# A nanobody at the helical surface of FagA

The starting design was a 120-residue nanobody modelled against FagA from Aquabacterium. All structures here were computed, and every binding outcome is a prediction drawn from them rather than a measurement.

Target sequence: MERWDFLAMRVRCALYPDDPRVIDQLFTMGGWLHDSGDACAWDVAHRTANVLMDTAEDTALPWQWRCQCLDQVARPLGVMQHIGRMSDAPPHMSSEYRRITQALVQRLSALEIHRESW

Starting nanobody: EVQLVESGGGLVQPGGSLRLSCTTSTSLFSLKFLGWYRQAPGKQRELVASIIDGGKLIYADSMKGRFTISRDNARNTVFLEMNNLTTEDTAVYYCNAARIDWTRGVSSYWGQGTQVTVSS

Predicted structure:
């Protein structure tokens, strides 16, 4: 949705790198999209996790903002992990969700290791 | 796959003016964020000016009143007009663009940068 997209742009491009409240606003708007029926839980969590993870991986951005985003990836990733384990989706969809989720877990783990070496 | 090419950097005396250009390989209408960042030696990259959310302009506090961001949609070009320059404005200036991505949320692209040097 446009409002979620506006918040996502502010996060992804580090418009307010000293104000982590925009990340909370992104989560809140995602919740409203799901509750209103405008987006399913998977789509909200997957897009939000990617915005945070892509921002954390963007070495052109301030490292403190990257760290703020990295610290918040676990929240939407946890939702993705939960959905990937649910039994009411067709088996090939559950496998695809788990594959996508595992790829994000690997990206998160790699970046956490890198952060510890700084 | 959006390519960004900056130009217009160079050497200028304090108090001088410079106009930077950034040409994009795609229509500016598809790019929901357009921005200029700069990076001085030994410092982190910082926002200078941006066009967001259908035309809202945002300037870093220290650039307000001296710098102007604008766009020419027909030429797929974003501009940064810089006035009353000081040595503290010496940096590599980078163009950044971003668009909605249904899977990633936002895809972001960087230019190679153009050097601005303010020196007497």
């Amino acid at each position: 949705m446009e409002r979620w997209d506006f918040l996502a742009m502010r996060v992804r491009c580090a418009l307010y790198p000293d104000d982590p409240r925009v990340i909370d606003q992104l989560f809140t708007m995602g919740g409203w999209l799901h509750d209103s029926g405008d987006a399913c839980a998977w789509d909200v969590a997957h897009r939000t996790a990617n915005v945070l993870m892509d921002t954390a991986e963007d070495t052109a951005l301030p490292w403190q903002w990257r760290c703020q985003c990295l610290d918040q990836v676990a929240r939407p990733l946890g939702v993705m992990q939960h959905i990937g384990r649910m039994s009411d989706a067709p088996p090939h969809m559950s496998s695809e969700y788990r594959r996508i989720t595992q790829a994000l877990v690997q990206r998160l783990s790699a970046l956490e290791i890198h952060r510890e070496s700084w | 796959e959006v390519q960004l090419v900056e130009s217009g950097g160079g050497l200028v005396q304090p108090g001088g003016s410079l106009r930077l250009s950034c040409t994009t390989s795609t229509s500016l209408f598809s790019l929901k964020f357009l921005g200029w960042y700069r990076q001085a030696p030994g410092k982190q990259r910082e926002l200078v000016a941006s066009i967001i959310d259908g035309g809202k302009l945002i300037y870093a506090d220290s650039m307000k009143g001296r710098f102007t961001i604008s766009r020419d949609n027909a030429r797929n070009t974003v501009f940064l007009e810089m006035n009353n320059l000081t040595t503290e404005d010496t940096a590599v200036y980078y163009c950044n663009a971003a668009r909605i991505d249904w899977t990633r949320g936002v895809s972001s692209y960087w230019g190679q940068g153009t050097q601005v040097t303010v020196s007497s």

Numbering runs sequentially along each chain, not by an antibody scheme. The binder's CDR1 and CDR3 lay against the target helix carrying Met9, Arg12 and Cys13, with CDR2 beside target Phe6 and Arg10. CDR3 also reached a second target helix at Asn50 and Asp54, while the framework met the target loop from Asp58 to Trp63. Each mutant was compared with the baseline, the best design up to that point.

## Around the target's first helix

The first mutant was Lys56→Asn/Arg99→Lys. Binder Lys56 sat near the like charge of target Arg10, and binder Arg99 grazed target Met9. Predicted affinity was higher, and this became the baseline. Asn56 made no steady contact, Lys99 still grazed Met9, and binder Phe33 gained packing on that methionine. Relief of repulsion is a plausible reason, though neither substitution was tested alone.

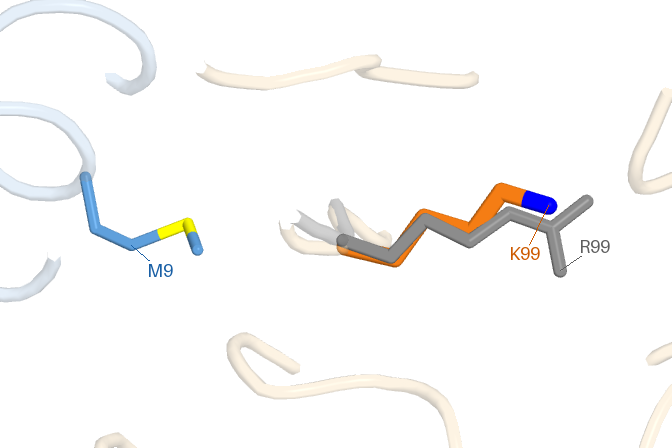
Arg99→Lys near target Met9, with the old side chain gray, the new one orange and target residues blue. Here and below, any dashes link polar atoms that lie close in one sampled model; a bond that most other predictions lack is treated as absent in the text.

Phe33→Arg/Arg104→Tyr replaced a ring lying on target Met9, Cys13 and Leu15, along with an arginine that paired with target Asp54 near target Arg107. The mutant was far less likely to bind, by the model, and had no reliable pose. Either burying a charge or losing the salt bridge could have been responsible.

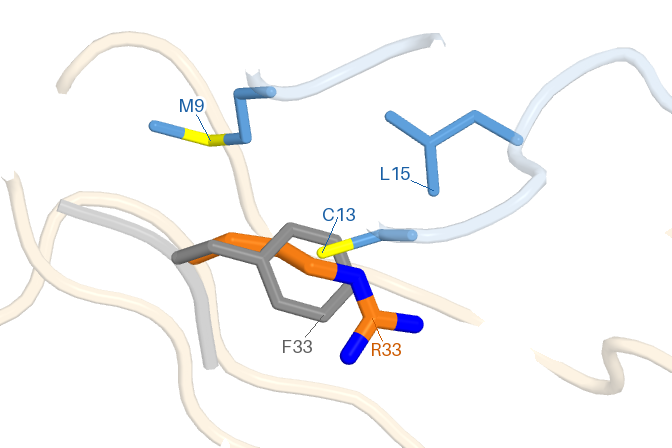
Phe33→Arg with target Met9, Cys13 and Leu15.

Ile58→Val trimmed a CDR2 side chain that only brushed target Leu15 and Tyr16. Predicted affinity was much lower, and the model could not place the binder confidently. Such light contacts do not explain so large an effect.

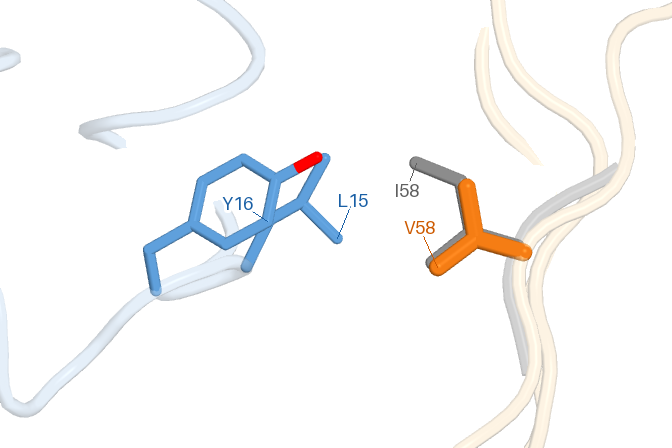
Ile58→Val, laid onto the earlier pose, with target Leu15 and Tyr16.

In Asp53→Glu/Val106→Ser, the old aspartate packed on target Phe6 and paired with Arg10, while the valine lay on target Ala8, Met9 and Arg12. The pair was computed to be unfavorable. Glu53 held no steady contact, Ser106 packed and hydrogen-bonded only with Arg12, and binder Arg104 lost its salt bridge. The new hydrogen bond apparently could not repay these losses.

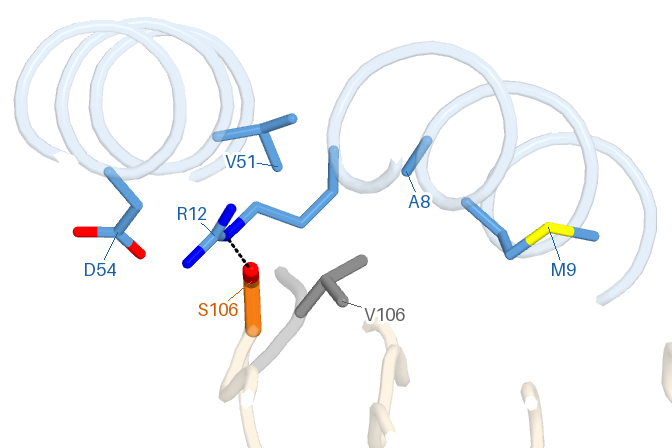
Val106→Ser with target Ala8, Met9, Arg12, Val51 and Asp54.

## CDR3 between the two helices

Next came Ala98→Asp/Ile100→Leu, at residues resting on target Met9 and Asp5, respectively. It was predicted to destabilize the complex severely, and no dependable pose emerged. A carboxylate pressed against methionine would be costly to strip of water, but this mutant alone could not separate the two substitutions.

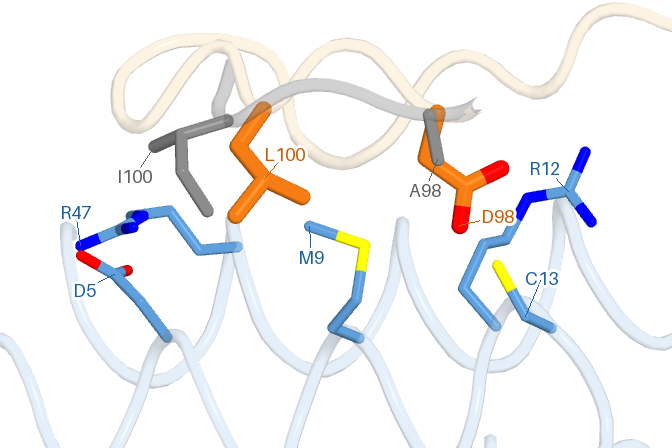
Ala98→Asp/Ile100→Leu, laid onto the earlier pose, near target Asp5, Met9, Arg12 and Cys13.

Ile100→Leu was then made by itself, again changing the residue on target Asp5. It was predicted to boost binding and was carried forward. Leu100 touched both Asp5 and Met9, suggesting that its different branching fitted the helix better, and binder Gln44 gained packing on target Trp63. This pointed to Asp98 as the liability in the preceding pair.

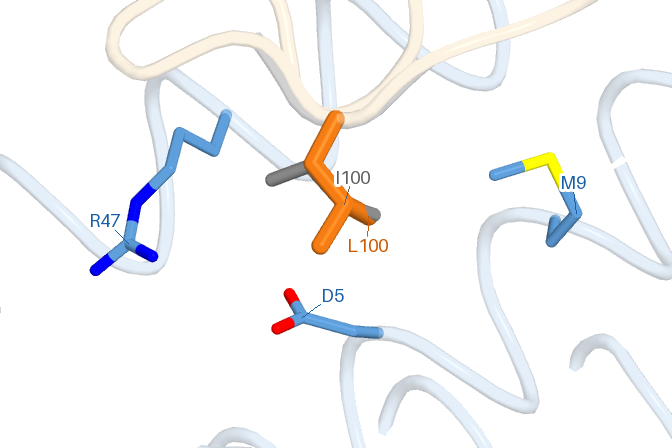
Ile100→Leu with target Asp5, Met9 and Arg47.

Arg104→Pro removed both the salt bridge to target Asp54 and the like-charge approach to target Arg107. Predicted affinity was lower. Pro104 packed on target Asn50, but binder Thr103 lost its backbone hydrogen bond to that residue. The salt bridge was probably worth more than the repulsion cost, and proline may also have bent the loop.

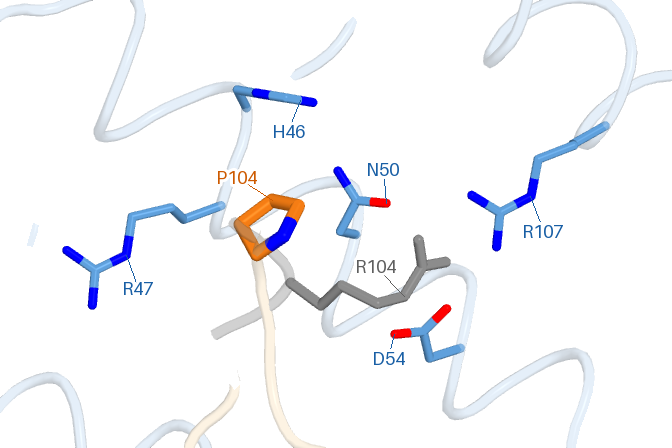
Arg104→Pro with target His46, Arg47, Asn50, Asp54 and Arg107.

Leu100→Phe/Arg104→Pro combined that substitution with a larger side chain over target Asp5 and Met9. This was predicted to diminish binding. Phe100 added target Ala8 to its contacts, but Pro104 only skimmed Asn50 and Asp54, and binder Asp53 let go of target Phe6 and Arg10. Extra packing seemingly did not replace two salt bridges.

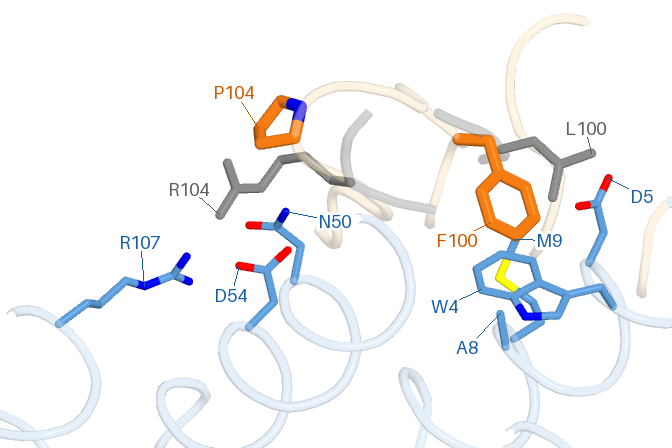
Leu100→Phe/Arg104→Pro near target Asp5, Ala8, Met9, Asn50 and Asp54.

Ser108→Tyr enlarged a small residue that lay against target Arg12. The model made this mutant much less likely to bind. Tyr108 touched both Arg12 and Cys13, while binder Gln44 lost a hydrogen bond to target Gln64. Crowding is possible, but these modest changes hardly account for the size of the drop.

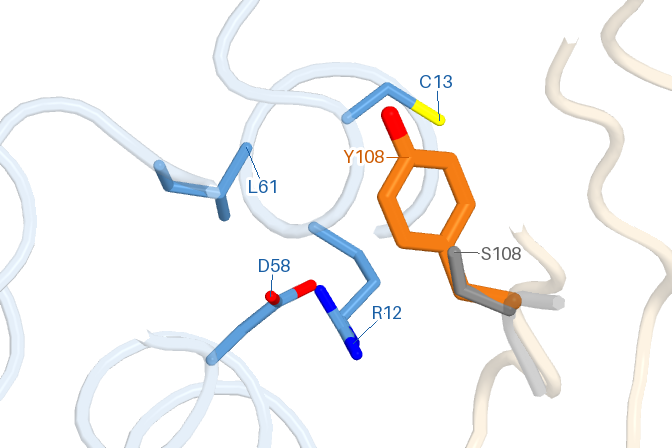
Ser108→Tyr with target Arg12, Cys13, Asp58 and Leu61.

Ala98→Met/Arg104→Leu put hydrophobic side chains in place of the alanine on target Met9 and the arginine paired with target Asp54. It was computed to be strongly unfavorable, leaving no trustworthy pose. Methionine may have been too large, and leucine could not form the salt bridge, but their shares are unknown.

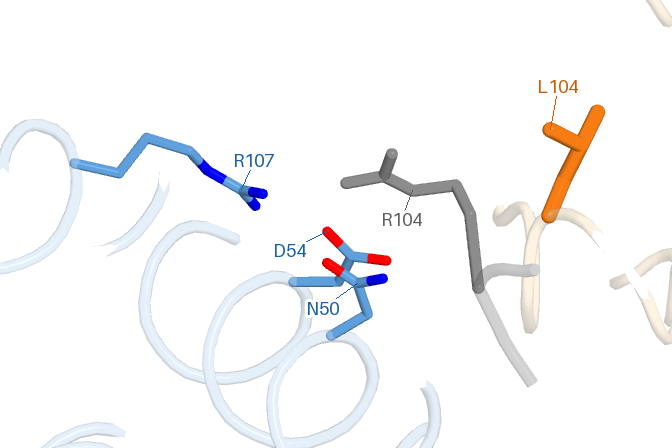
Arg104→Leu with target Asn50, Asp54 and Arg107.

## The flanks of target Met9

Gly55→Arg/Lys99→Arg changed a CDR2 glycine with no steady contact and restored the original residue where lysine grazed target Met9. Predicted affinity fell sharply. The pose shifted, neither arginine held the target, binder Ile52 left Met9, and binder Asp53 lost target Phe6 and Arg10. Added positive charge near Arg10, or the loss of glycine's flexibility, may have displaced CDR2.

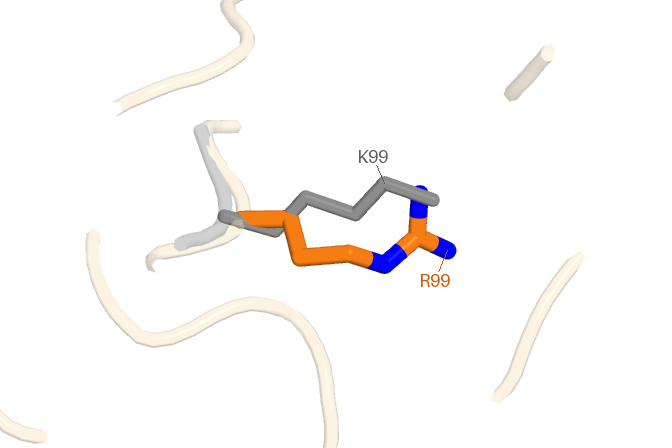
Lys99→Arg, with the old binder laid onto the new pose and no target residue close enough to draw.

Phe33→Asp exchanged the ring on target Met9, Cys13 and Leu15 for a short acid. It was predicted to diminish binding greatly, and the pose became uncertain. As a single substitution, it implicated position 33 directly, presumably because a small charged group covers this nonpolar patch poorly.

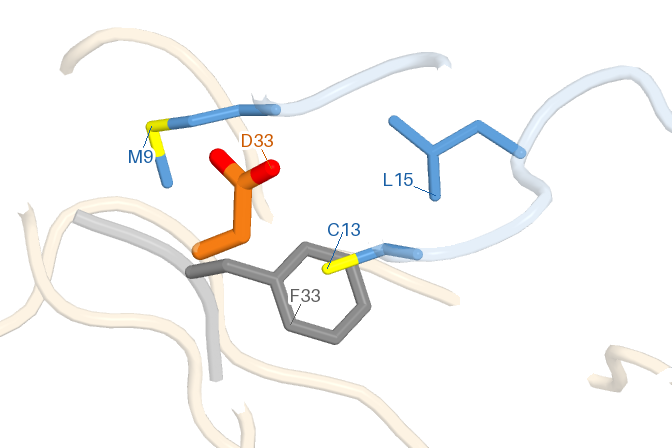
Phe33→Asp with target Met9, Cys13 and Leu15.

Val106→Thr swapped a methyl for a hydroxyl against target Ala8, Met9 and Arg12. The substitution was predicted to destabilize the complex. Thr106 hydrogen-bonded to target Arg12 and Asp54 through both backbone and side chain, but no longer packed on Ala8 or Met9, and binder Asp53 lost its salt bridge. Nonpolar packing appeared to matter more here than hydrogen bonds.

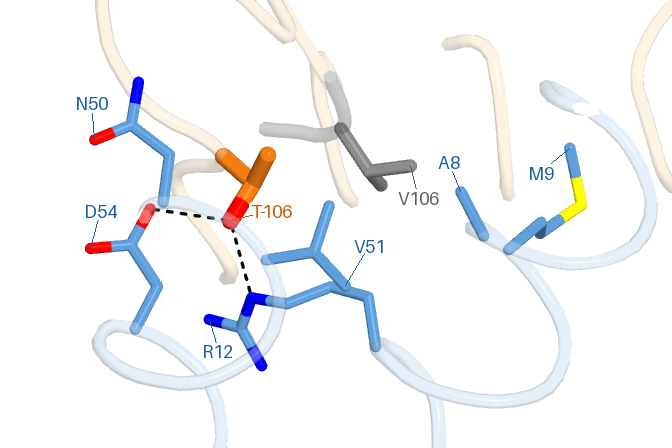
Val106→Thr with target Ala8, Met9, Arg12, Asn50, Val51 and Asp54.

## The base and tip of CDR3

Asn96→Asp/Arg104→Ala altered a residue in faint contact with target Cys13 and the partner of target Asp54. Predicted affinity was far lower, with no convincing pose. Both substitutions made the binder more negative beside a target stretch bearing Asp54 and Asp58, which may have compounded the loss of the salt bridge.

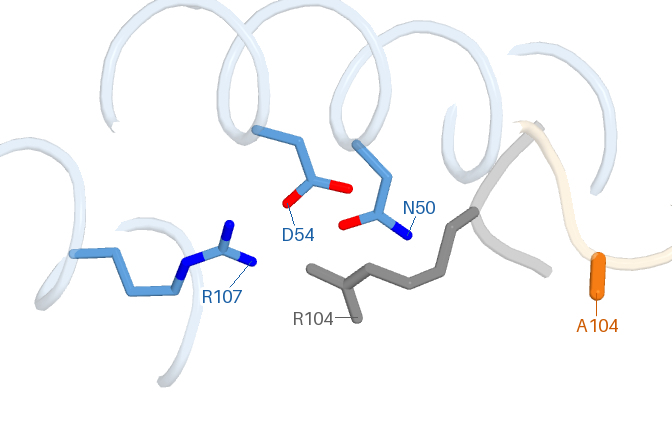
Arg104→Ala, laid onto the earlier pose, with target Asn50, Asp54 and Arg107.

Trp102→Tyr/Thr103→Val changed the loop tip, where tryptophan brushed target Arg47 and the threonine backbone hydrogen-bonded to target Asn50. The pair was computed to be favorable and became the baseline. Tyr102 formed a hydrogen bond to target Asp43, and Val103 kept the backbone bond. The new polar contact is the likeliest explanation, although valine may have contributed.

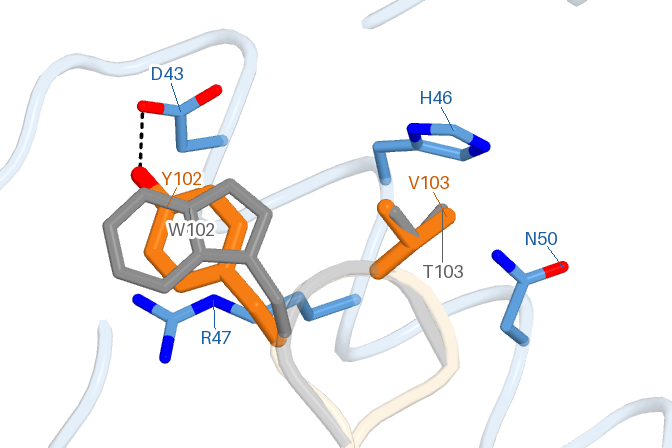
Trp102→Tyr/Thr103→Val with target Asp43, His46, Arg47 and Asn50.

## Side chains over the first helix

Val106→Ala shortened the side chain on target Ala8, Met9 and Arg12. By the model, the mutant was less likely to bind. Ala106 still touched Arg12 and made backbone hydrogen bonds to it and to target Asp54, but it missed Ala8 and Met9. Serine and threonine had lost the same two contacts, suggesting that the site needed valine's nonpolar bulk.

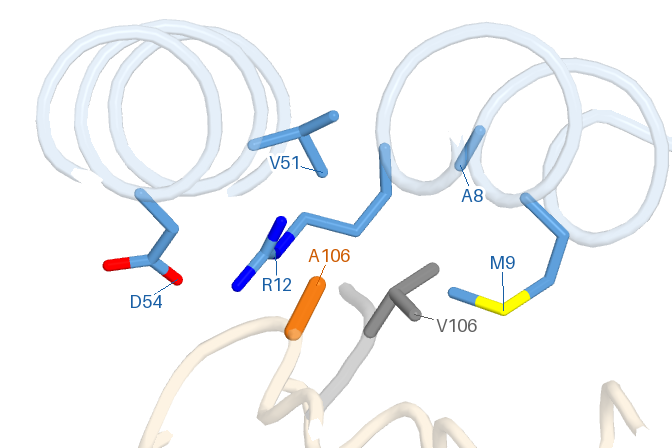
Val106→Ala with target Ala8, Met9, Arg12, Val51 and Asp54.

Phe33→Trp/Leu100→Arg replaced the ring on target Met9, Cys13 and Leu15 and the leucine on target Asp5 and Met9. Predicted affinity was essentially unchanged, so the baseline stayed. Trp33 covered the same patch and Arg100 formed a salt bridge with Asp5, but binder positions 52, 98 and 100 all lost Met9. The gains and losses may have cancelled.

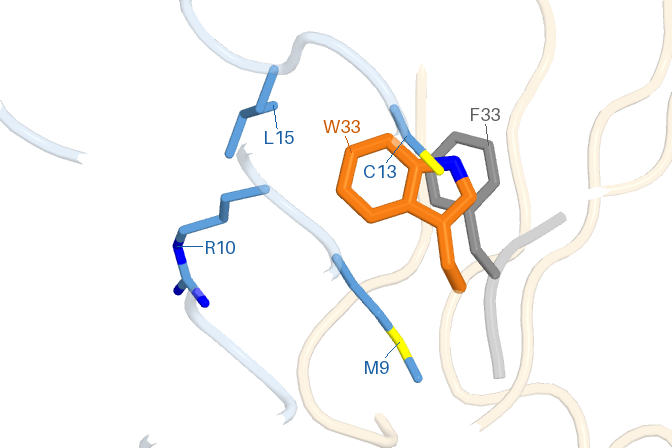
Phe33→Trp with target Met9, Arg10, Cys13 and Leu15.

## What the target wants

The best design carried Lys56→Asn/Arg99→Lys/Ile100→Leu/Trp102→Tyr/Thr103→Val. Its modelled interface was confident, and its predicted affinity was much higher than that of the start.

Final nanobody: EVQLVESGGGLVQPGGSLRLSCTTSTSLFSLKFLGWYRQAPGKQRELVASIIDGGNLIYADSMKGRFTISRDNARNTVFLEMNNLTTEDTAVYYCNAAKLDYVRGVSSYWGQGTQVTVSS

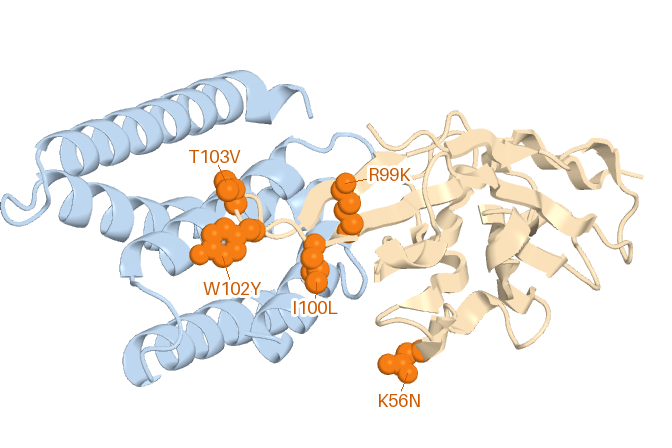
The final complex, with the target pale blue, the binder pale orange and side chains that differ from the start as orange spheres.

The predictions favored nonpolar cover around target Met9: an aromatic ring at binder position 33, a small alanine at 98, leucine at 100 and valine at 106. Around that core they favored salt bridges from binder Asp53 to target Arg10 and from binder Arg104 to target Asp54. Less certainly, they favored a neutral residue at binder position 56 and a tyrosine at 102 reaching target Asp43. The framework's hold stayed in place, with binder Tyr37 on target Cys13 and binder Gln44, Arg45 and Trp110 on the target loop from Asp58 to Trp63.

The models argued against charge at binder position 33, an acid at 98, tyrosine at 108, shortening Ile58 and probably extra positive charge in CDR2. Every mutant lacking Arg104 had lower predicted affinity, and new hydrogen bonds at 106 never made up for lost packing on target Ala8 and Met9.